# Designing a minibinder for a RelE/ParE family toxin

How does a small protein grip a surface where greasy side chains lie among glutamates? It must cover the nonpolar patches without stranding charges away from water. That is the problem posed by a mostly helical site on this type II toxin-antitoxin system RelE/ParE family toxin from Flavobacteriaceae.

Target: MKNLVFTQEALFDVEEIVFWYENQRLGLSFDFELCLEAQLEYLLKNPNSFQLKYKNVKIIFLKRFPYGLHYIVEKNQIYVIGVFHTSKSPKNWNERIKSSK

Starting binder, 79 residues: DDEEEEEEELLELAKEAIKNLDFEGVAALADFFYEEGIPLAVLDVFFAFRDAVNSTDDPEEKERIKEQFIEFLKFLRSR

This is the structural model for those sequences.
């Protein structure tokens, strides 16, 4: 069975997003978390059903929230390397790949 | 796999700590998850906070859990 792993940087991306929503209103992040959880479940079942690809990184987007899951599939492991706002430029995506090596 | 069973047990302890409003216990488990290199378990703690809020009908309990959640997030940021 494939396992899904967050890199430390990807987890930090989620922490920053969740903290931002919680600072707007307590409990506001929970819808984001629900959408994230649902998309992670979809990713586990469908690791090759990506919407975009650059180099070896695949992207799927969350519903209702302007964020993409950036991930790599190696062997039986899915590595989420970033959770980026859709306005973030491809230059920023490439910087994450270099640090995740 | 024994590592997967241990992770599930630790996650259940974190869920129980959240239900008991044991912020120090949740923080200690999160430190352990980070030190042991189990970052996905921290995400599952986020989901557990959401589920704990949604599992009670008591508005005062909901607010107490939400207040613990932002304090937990502040703790994570201070590391």
């Amino acid at each position: 069975m494939k396992n899904l792993v967050f890199t430390q940087e990807a987890l930090f991306d989620v922490e920053e997003i969740v903290f931002w929503y919680e600072n707007q209103r307590l409990g506001l992040s929970f819808d984001f978390e629900l959408c994230l959880e649902a998309q992670l479940e979809y990713l586990l079942k469908n690791p090759n059903s990506f919407q975009l690809k650059y180099k070896n990184v695949k992207i799927i987007f969350l519903k209702r929230f302007p964020y993409g899951l950036h991930y790599i599939v190696e062997k039986n492991q899915i590595y989420v390397i970033g959770v980026f706002h859709t306005s973030k430029s491809p230059k920023n995506w490439n910087e994450r790949i270099k640090s995740s090596k | 796999d024994d590592e997967e069973e241990e992770e599930e047990e630790l996650l259940e302890l974190a869920k129980e700590a959240i239900k008991n409003l044991d912020f120090e216990g949740v923080a200690a488990l999160a430190d352990f998850f980070y030190e042991e290199g189990i970052p996905l378990a921290v995400l599952d703690v986020f989901f557990a906070f959401r589920d704990a809020v949604n599992s009670t009908d008591d508005p005062e309990e909901k607010e107490r859990i939400k207040e613990q959640f932002i304090e937990f997030l502040k703790f994570l940021r201070s590391r």

All structures and binding effects here are computed predictions, and none is measured. Each candidate edits the incumbent, the best design so far, and is compared with it. Residues belong to the binder unless marked as the target's.

## The face of helices 3 and 4

Problem: How does F47→L + V53→S + R77→K fare?

Solution: It scores far below the starting design, with no reliable pose. In helix 3, F47 lay against target E33 and E37, and V53 against target F30, so smaller side chains may leave gaps. The helix 4 edit, at 77, conserves charge.

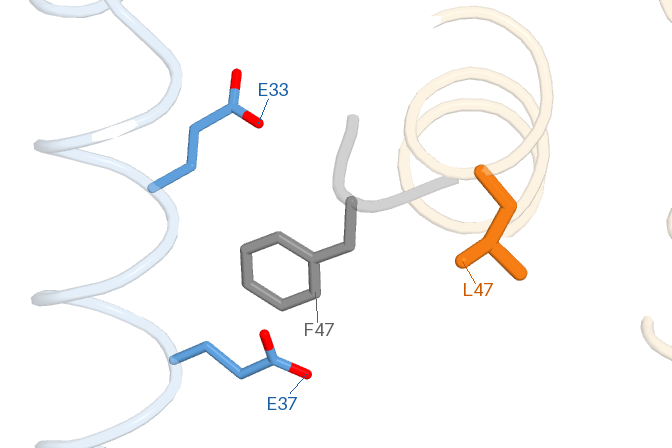
F47→L overlaid on the incumbent's pose near target E33 and E37, with the old side chain gray, the new orange and target residues blue. These views use one predicted model apiece and draw its polar contacts as dashes; the text follows the consensus of the predictions, so the two can differ.

Problem: What comes of L43→M + E67→M?

Solution: The pair scores far below the incumbent and cannot be placed with confidence. L43 rested on target F6, while E67 only grazed target L26. Flexible methionine may fit less snugly than branched leucine.

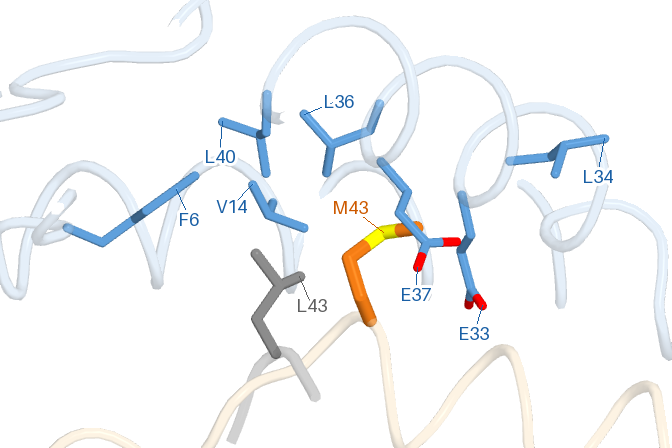
L43→M overlaid on the incumbent's pose near target F6, L36 and L40.

Problem: Where does E3→Q + R77→K land?

Solution: It scores above the incumbent and replaces it. Position 3, in helix 1, has no lasting target contact either way. K77, like arginine, forms a salt bridge with target E16 and leans on target F19. The contacts do not explain the gain.

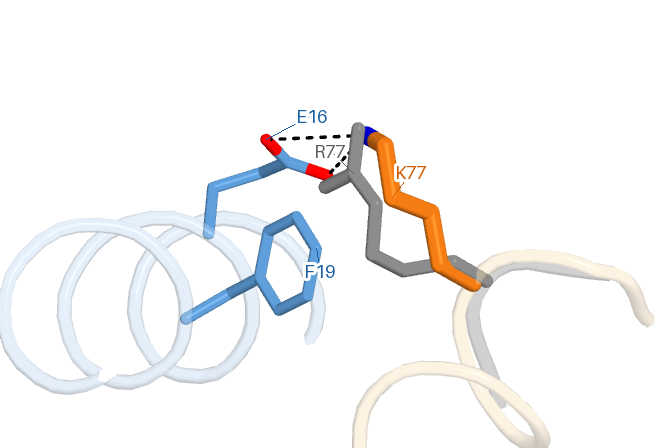
R77→K beside target E16 and F19.

Problem: What about I70→T + L76→I, both in helix 4?

Solution: This candidate scores far below the incumbent, its pose uncertain. I70 covered target E22, N23 and L26, and L76 brushed target E15. Threonine offers less nonpolar surface, and both new residues tend to suit helices less well.

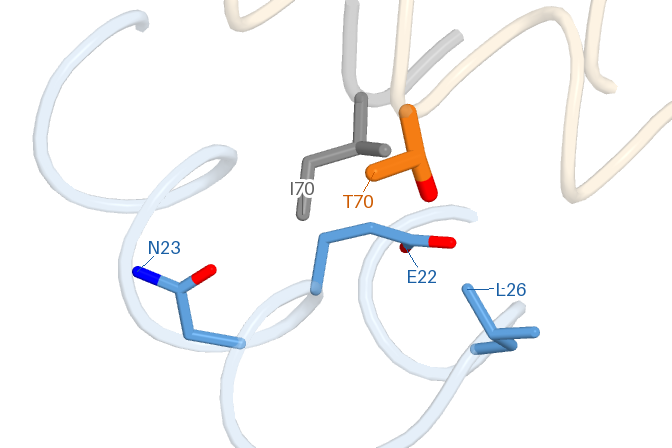
I70→T near target E22, N23 and L26.

Problem: How does F69→Y + K77→Y compare?

Solution: It scores far below, without a dependable pose. F69 nestled against target V18, E22 and F30, where a hydroxyl may be awkward to bury. Tyrosine at 77 also lacks the charge that paired with target E16.

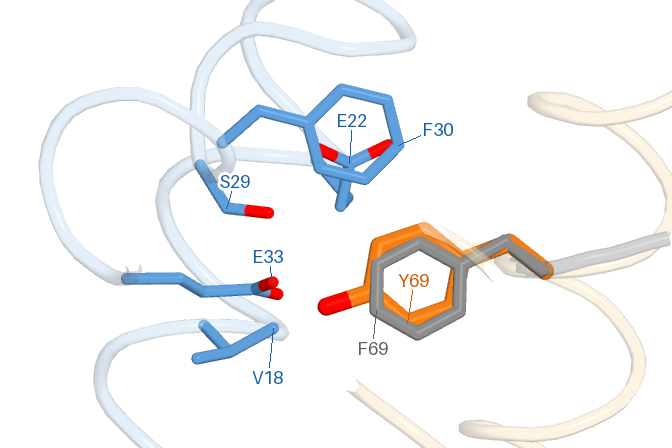
F69→Y overlaid on the incumbent's pose near target V18, E22 and F30.

## From target L11 to target L26

Problem: What follows from Y34→I + E63→Y + L76→F?

Solution: The trio scores far below the incumbent, and its placement is unresolved. Y34, in helix 2, touched target L11 and hydrogen-bonded to target E15, a bond isoleucine cannot make. The other edits put rings at marginal contacts with target L26 and E15.

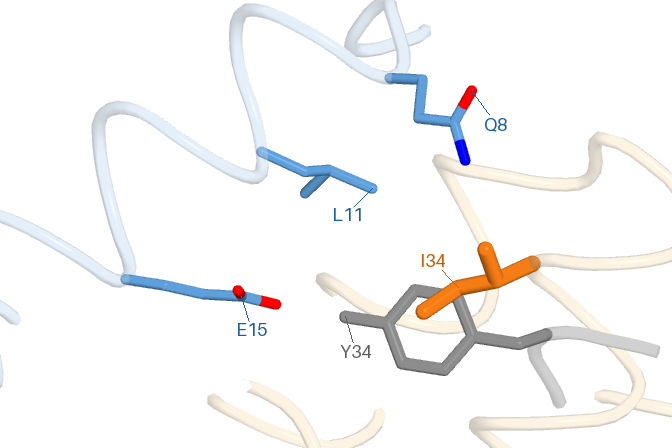
Y34→I near target Q8, L11 and E15.

Problem: How does F46→N + K66→I do?

Solution: It scores far below, with no trustworthy pose. F46 covered target V14, E15 and V18, a largely greasy patch that may not suit polar asparagine. K66 lay along the target's L26 and G27 loop.

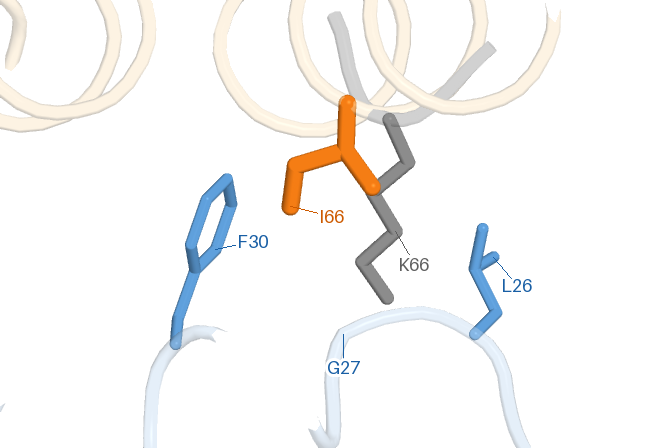
K66→I near target L26, G27 and F30.

Problem: What is the result of Y34→L + V42→M + R50→E?

Solution: The result scores far below the incumbent and lacks a clear pose. R50 rested on target F30 and paired with target E37, which glutamate would probably repel. Y34's hydrogen bond is also forfeited, and V42, which grazed target E15, grows longer.

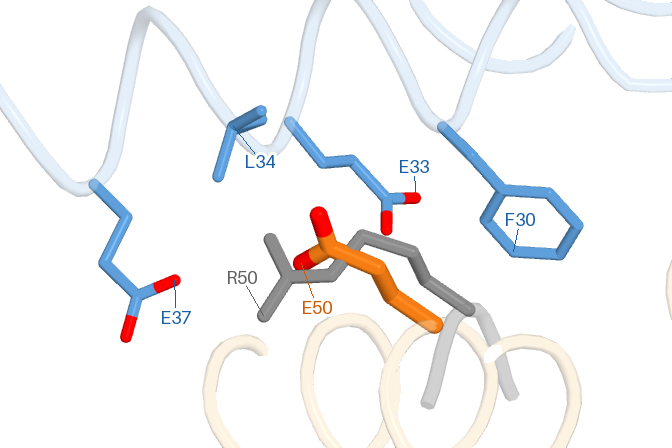
R50→E near target F30, E33 and E37.

Problem: How does P39→Y + F46→I + K66→H fare?

Solution: It scores far above the incumbent and takes over. P39 touched only target L11, whereas Y39 spreads across target F6, T7, Q8 and L11. H66 hydrogen-bonds to target E22 and meets target L26 and F30. I46 only skims target E15 and E33.

Elsewhere, L40, V42 and F47 gain target L4, L11 and L36 respectively, while I70 leaves target N23 and L26. Broader nonpolar coverage plausibly helps, but no single edit can be credited.

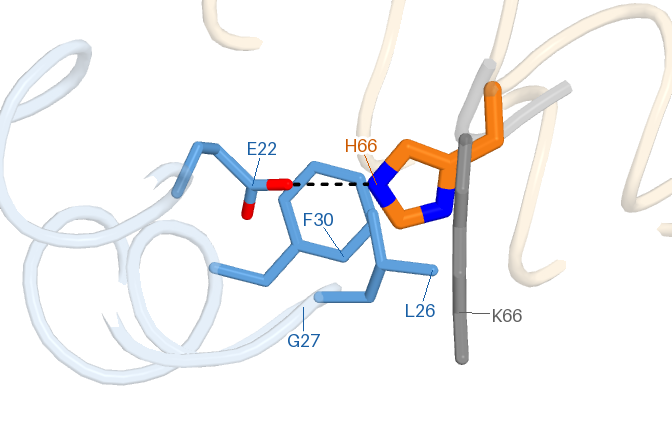
K66→H among target E22, L26, G27 and F30.

Problem: What happens with Y34→H + Y39→V + V42→F?

Solution: This set scores far below the new incumbent, its pose in doubt. Valine probably cannot span Y39's patch, histidine may fall short of target E15, and phenylalanine could crowd target L11.

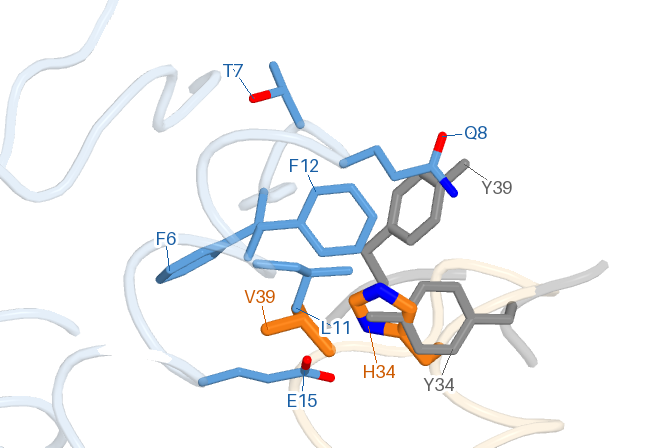
Y39→V and Y34→H near target F6, Q8, L11 and E15.

Problem: Where does L43→W + I46→Y + H66→D stand?

Solution: It scores far below and has no reliable placement. Tryptophan may overfill L43's space by target F6 and L36, and position 46 also gains bulk. Aspartate brings negative charge to where H66 bonded with target E22.

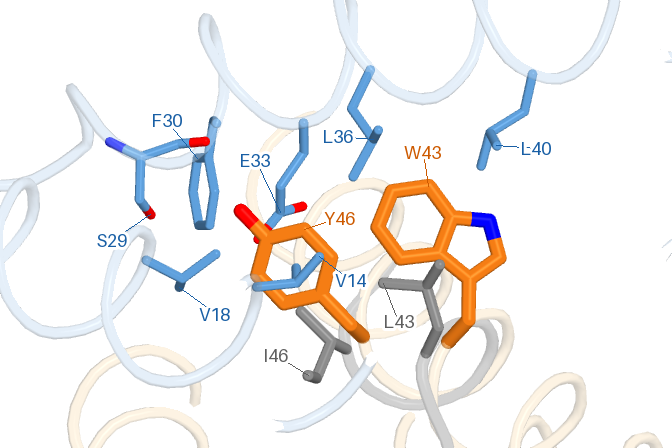
L43→W and I46→Y overlaid on the incumbent's pose near target V14, V18, E33 and L36.

## Helix 3 and position 76

Problem: What does L40→Y + L76→I do?

Solution: The pair scores below the incumbent. Y40 touches target M1 instead of target L4 and F6, while I76 keeps the contact with target E15. Leaving the target's nonpolar strand residues may be the cost.

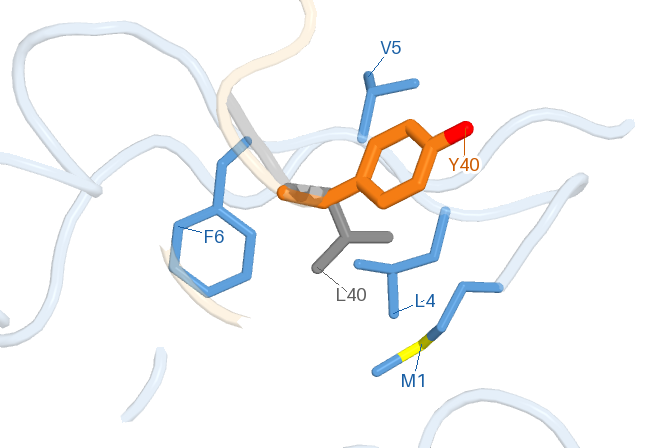
L40→Y near target M1, L4 and F6.

Problem: How does F47→Y + V53→D + L76→M compare?

Solution: It scores far below the incumbent. Y47 keeps target E33 and E37 but loses target L36, D53 sets a charge against target F30, and M76 hardly reaches target E15. Y34's hydrogen bond also moves from target E15 to Q8. Added polarity at nonpolar contacts may be responsible.

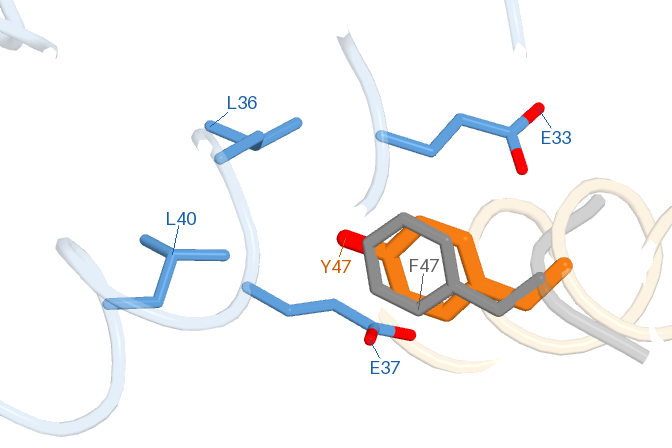
F47→Y near target E33, L36 and E37.

Problem: What about A41→V + L76→I?

Solution: This candidate scores far below. Position 41 makes no persistent target contact, and I76 adds target L11 to E15. Y34 again swaps its bond from target E15 to Q8. These shifts hardly explain so large a drop, though two beta-branched residues might strain the helices.

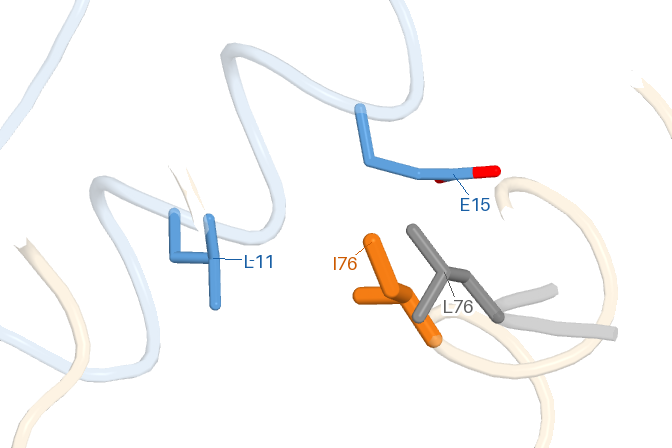
L76→I beside target L11 and E15.

Problem: What comes of L43→Q + L76→I?

Solution: It scores far below, with no convincing pose. Glutamine puts a polar amide where leucine met target F6 and L36, probably a poor match. I76, by target E15, may share the blame.

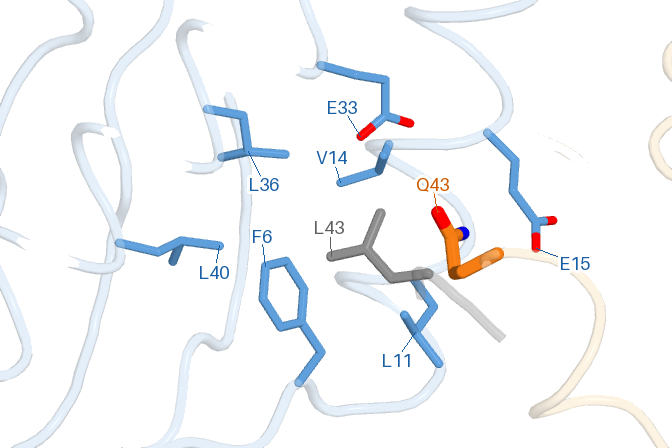
L43→Q near target F6, L36 and L40.

## Helix 2 and target E15

Problem: How does Y34→R + R50→Y + F69→L fare?

Solution: The trio scores far below the incumbent and cannot be confidently placed. Tyrosine cannot reproduce R50's salt bridges with target E33 and E37. Rings also vanish from beside target L11, at 34, and target V18 and F30, at 69.

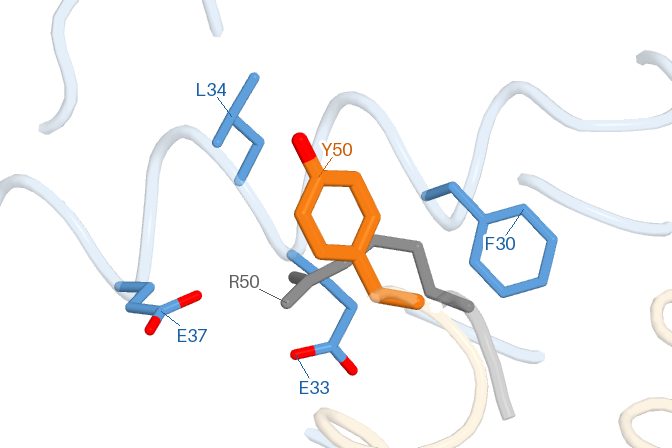
R50→Y near target F30, E33, L34 and E37.

Problem: Where does Y34→F + A41→V land?

Solution: It scores below the incumbent. F34 gives up the hydrogen bond to target E15 but lies against target Q8, L11 and F12. V41 stays off the interface, and L73 loses target E22. Either edit could be responsible.

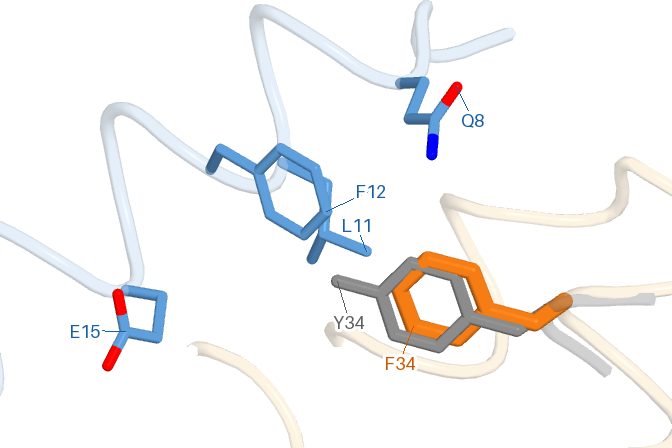
Y34→F near target Q8, L11, F12 and E15.

Problem: And E9→R + Y34→F?

Solution: It scores about level with the incumbent, which stays. R9, in helix 1, makes no stable target contact, and F34 again meets target Q8, L11 and F12. Y34's hydroxyl therefore seems dispensable, with A41→V the likelier cost before, unless R9 compensates.

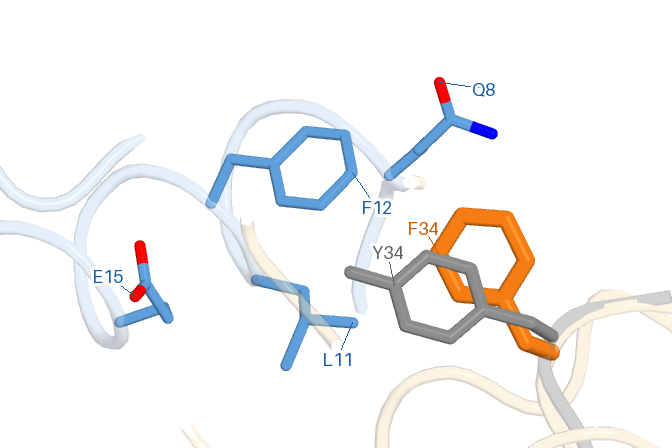
Y34→F beside target Q8, L11, F12 and E15.

## What the target wants

The best design carries E3→Q + P39→Y + F46→I + K66→H + R77→K. It scores far above the start, with a confidently predicted interface.

Final binder: DDQEEEEEELLELAKEAIKNLDFEGVAALADFFYEEGIYLAVLDVIFAFRDAVNSTDDPEEKERIHEQFIEFLKFLKSR

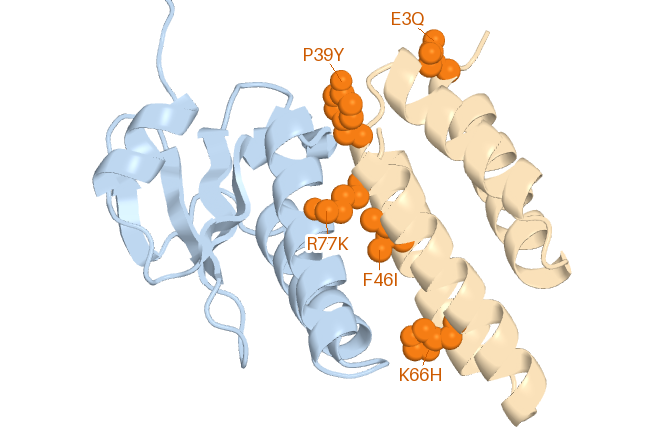
The final complex, with the target pale blue, the binder pale orange and side chains changed from the start as orange spheres.

Because edits came in groups, preferences at single positions are inferences. The predictions favor broad packing from helix 3: Y39 over target F6 to L11, L40 and L43 on target F6, F47 by target L36, and V53 on target F30. In helix 4, F69 and L73 cover target V18 and its neighbors. Position 34 appears to suit tyrosine or phenylalanine against target L11.

For the target's glutamates, the predictions favor positive charges or hydrogen-bonding partners: R50 for E33 and E37, H66 for E22, and K77 for E16.

They argue against acids at 50, 53 or 66, polar replacements at nonpolar contacts, extra bulk at 40, 42 or 43, and beta-branched residues at 41 or 76.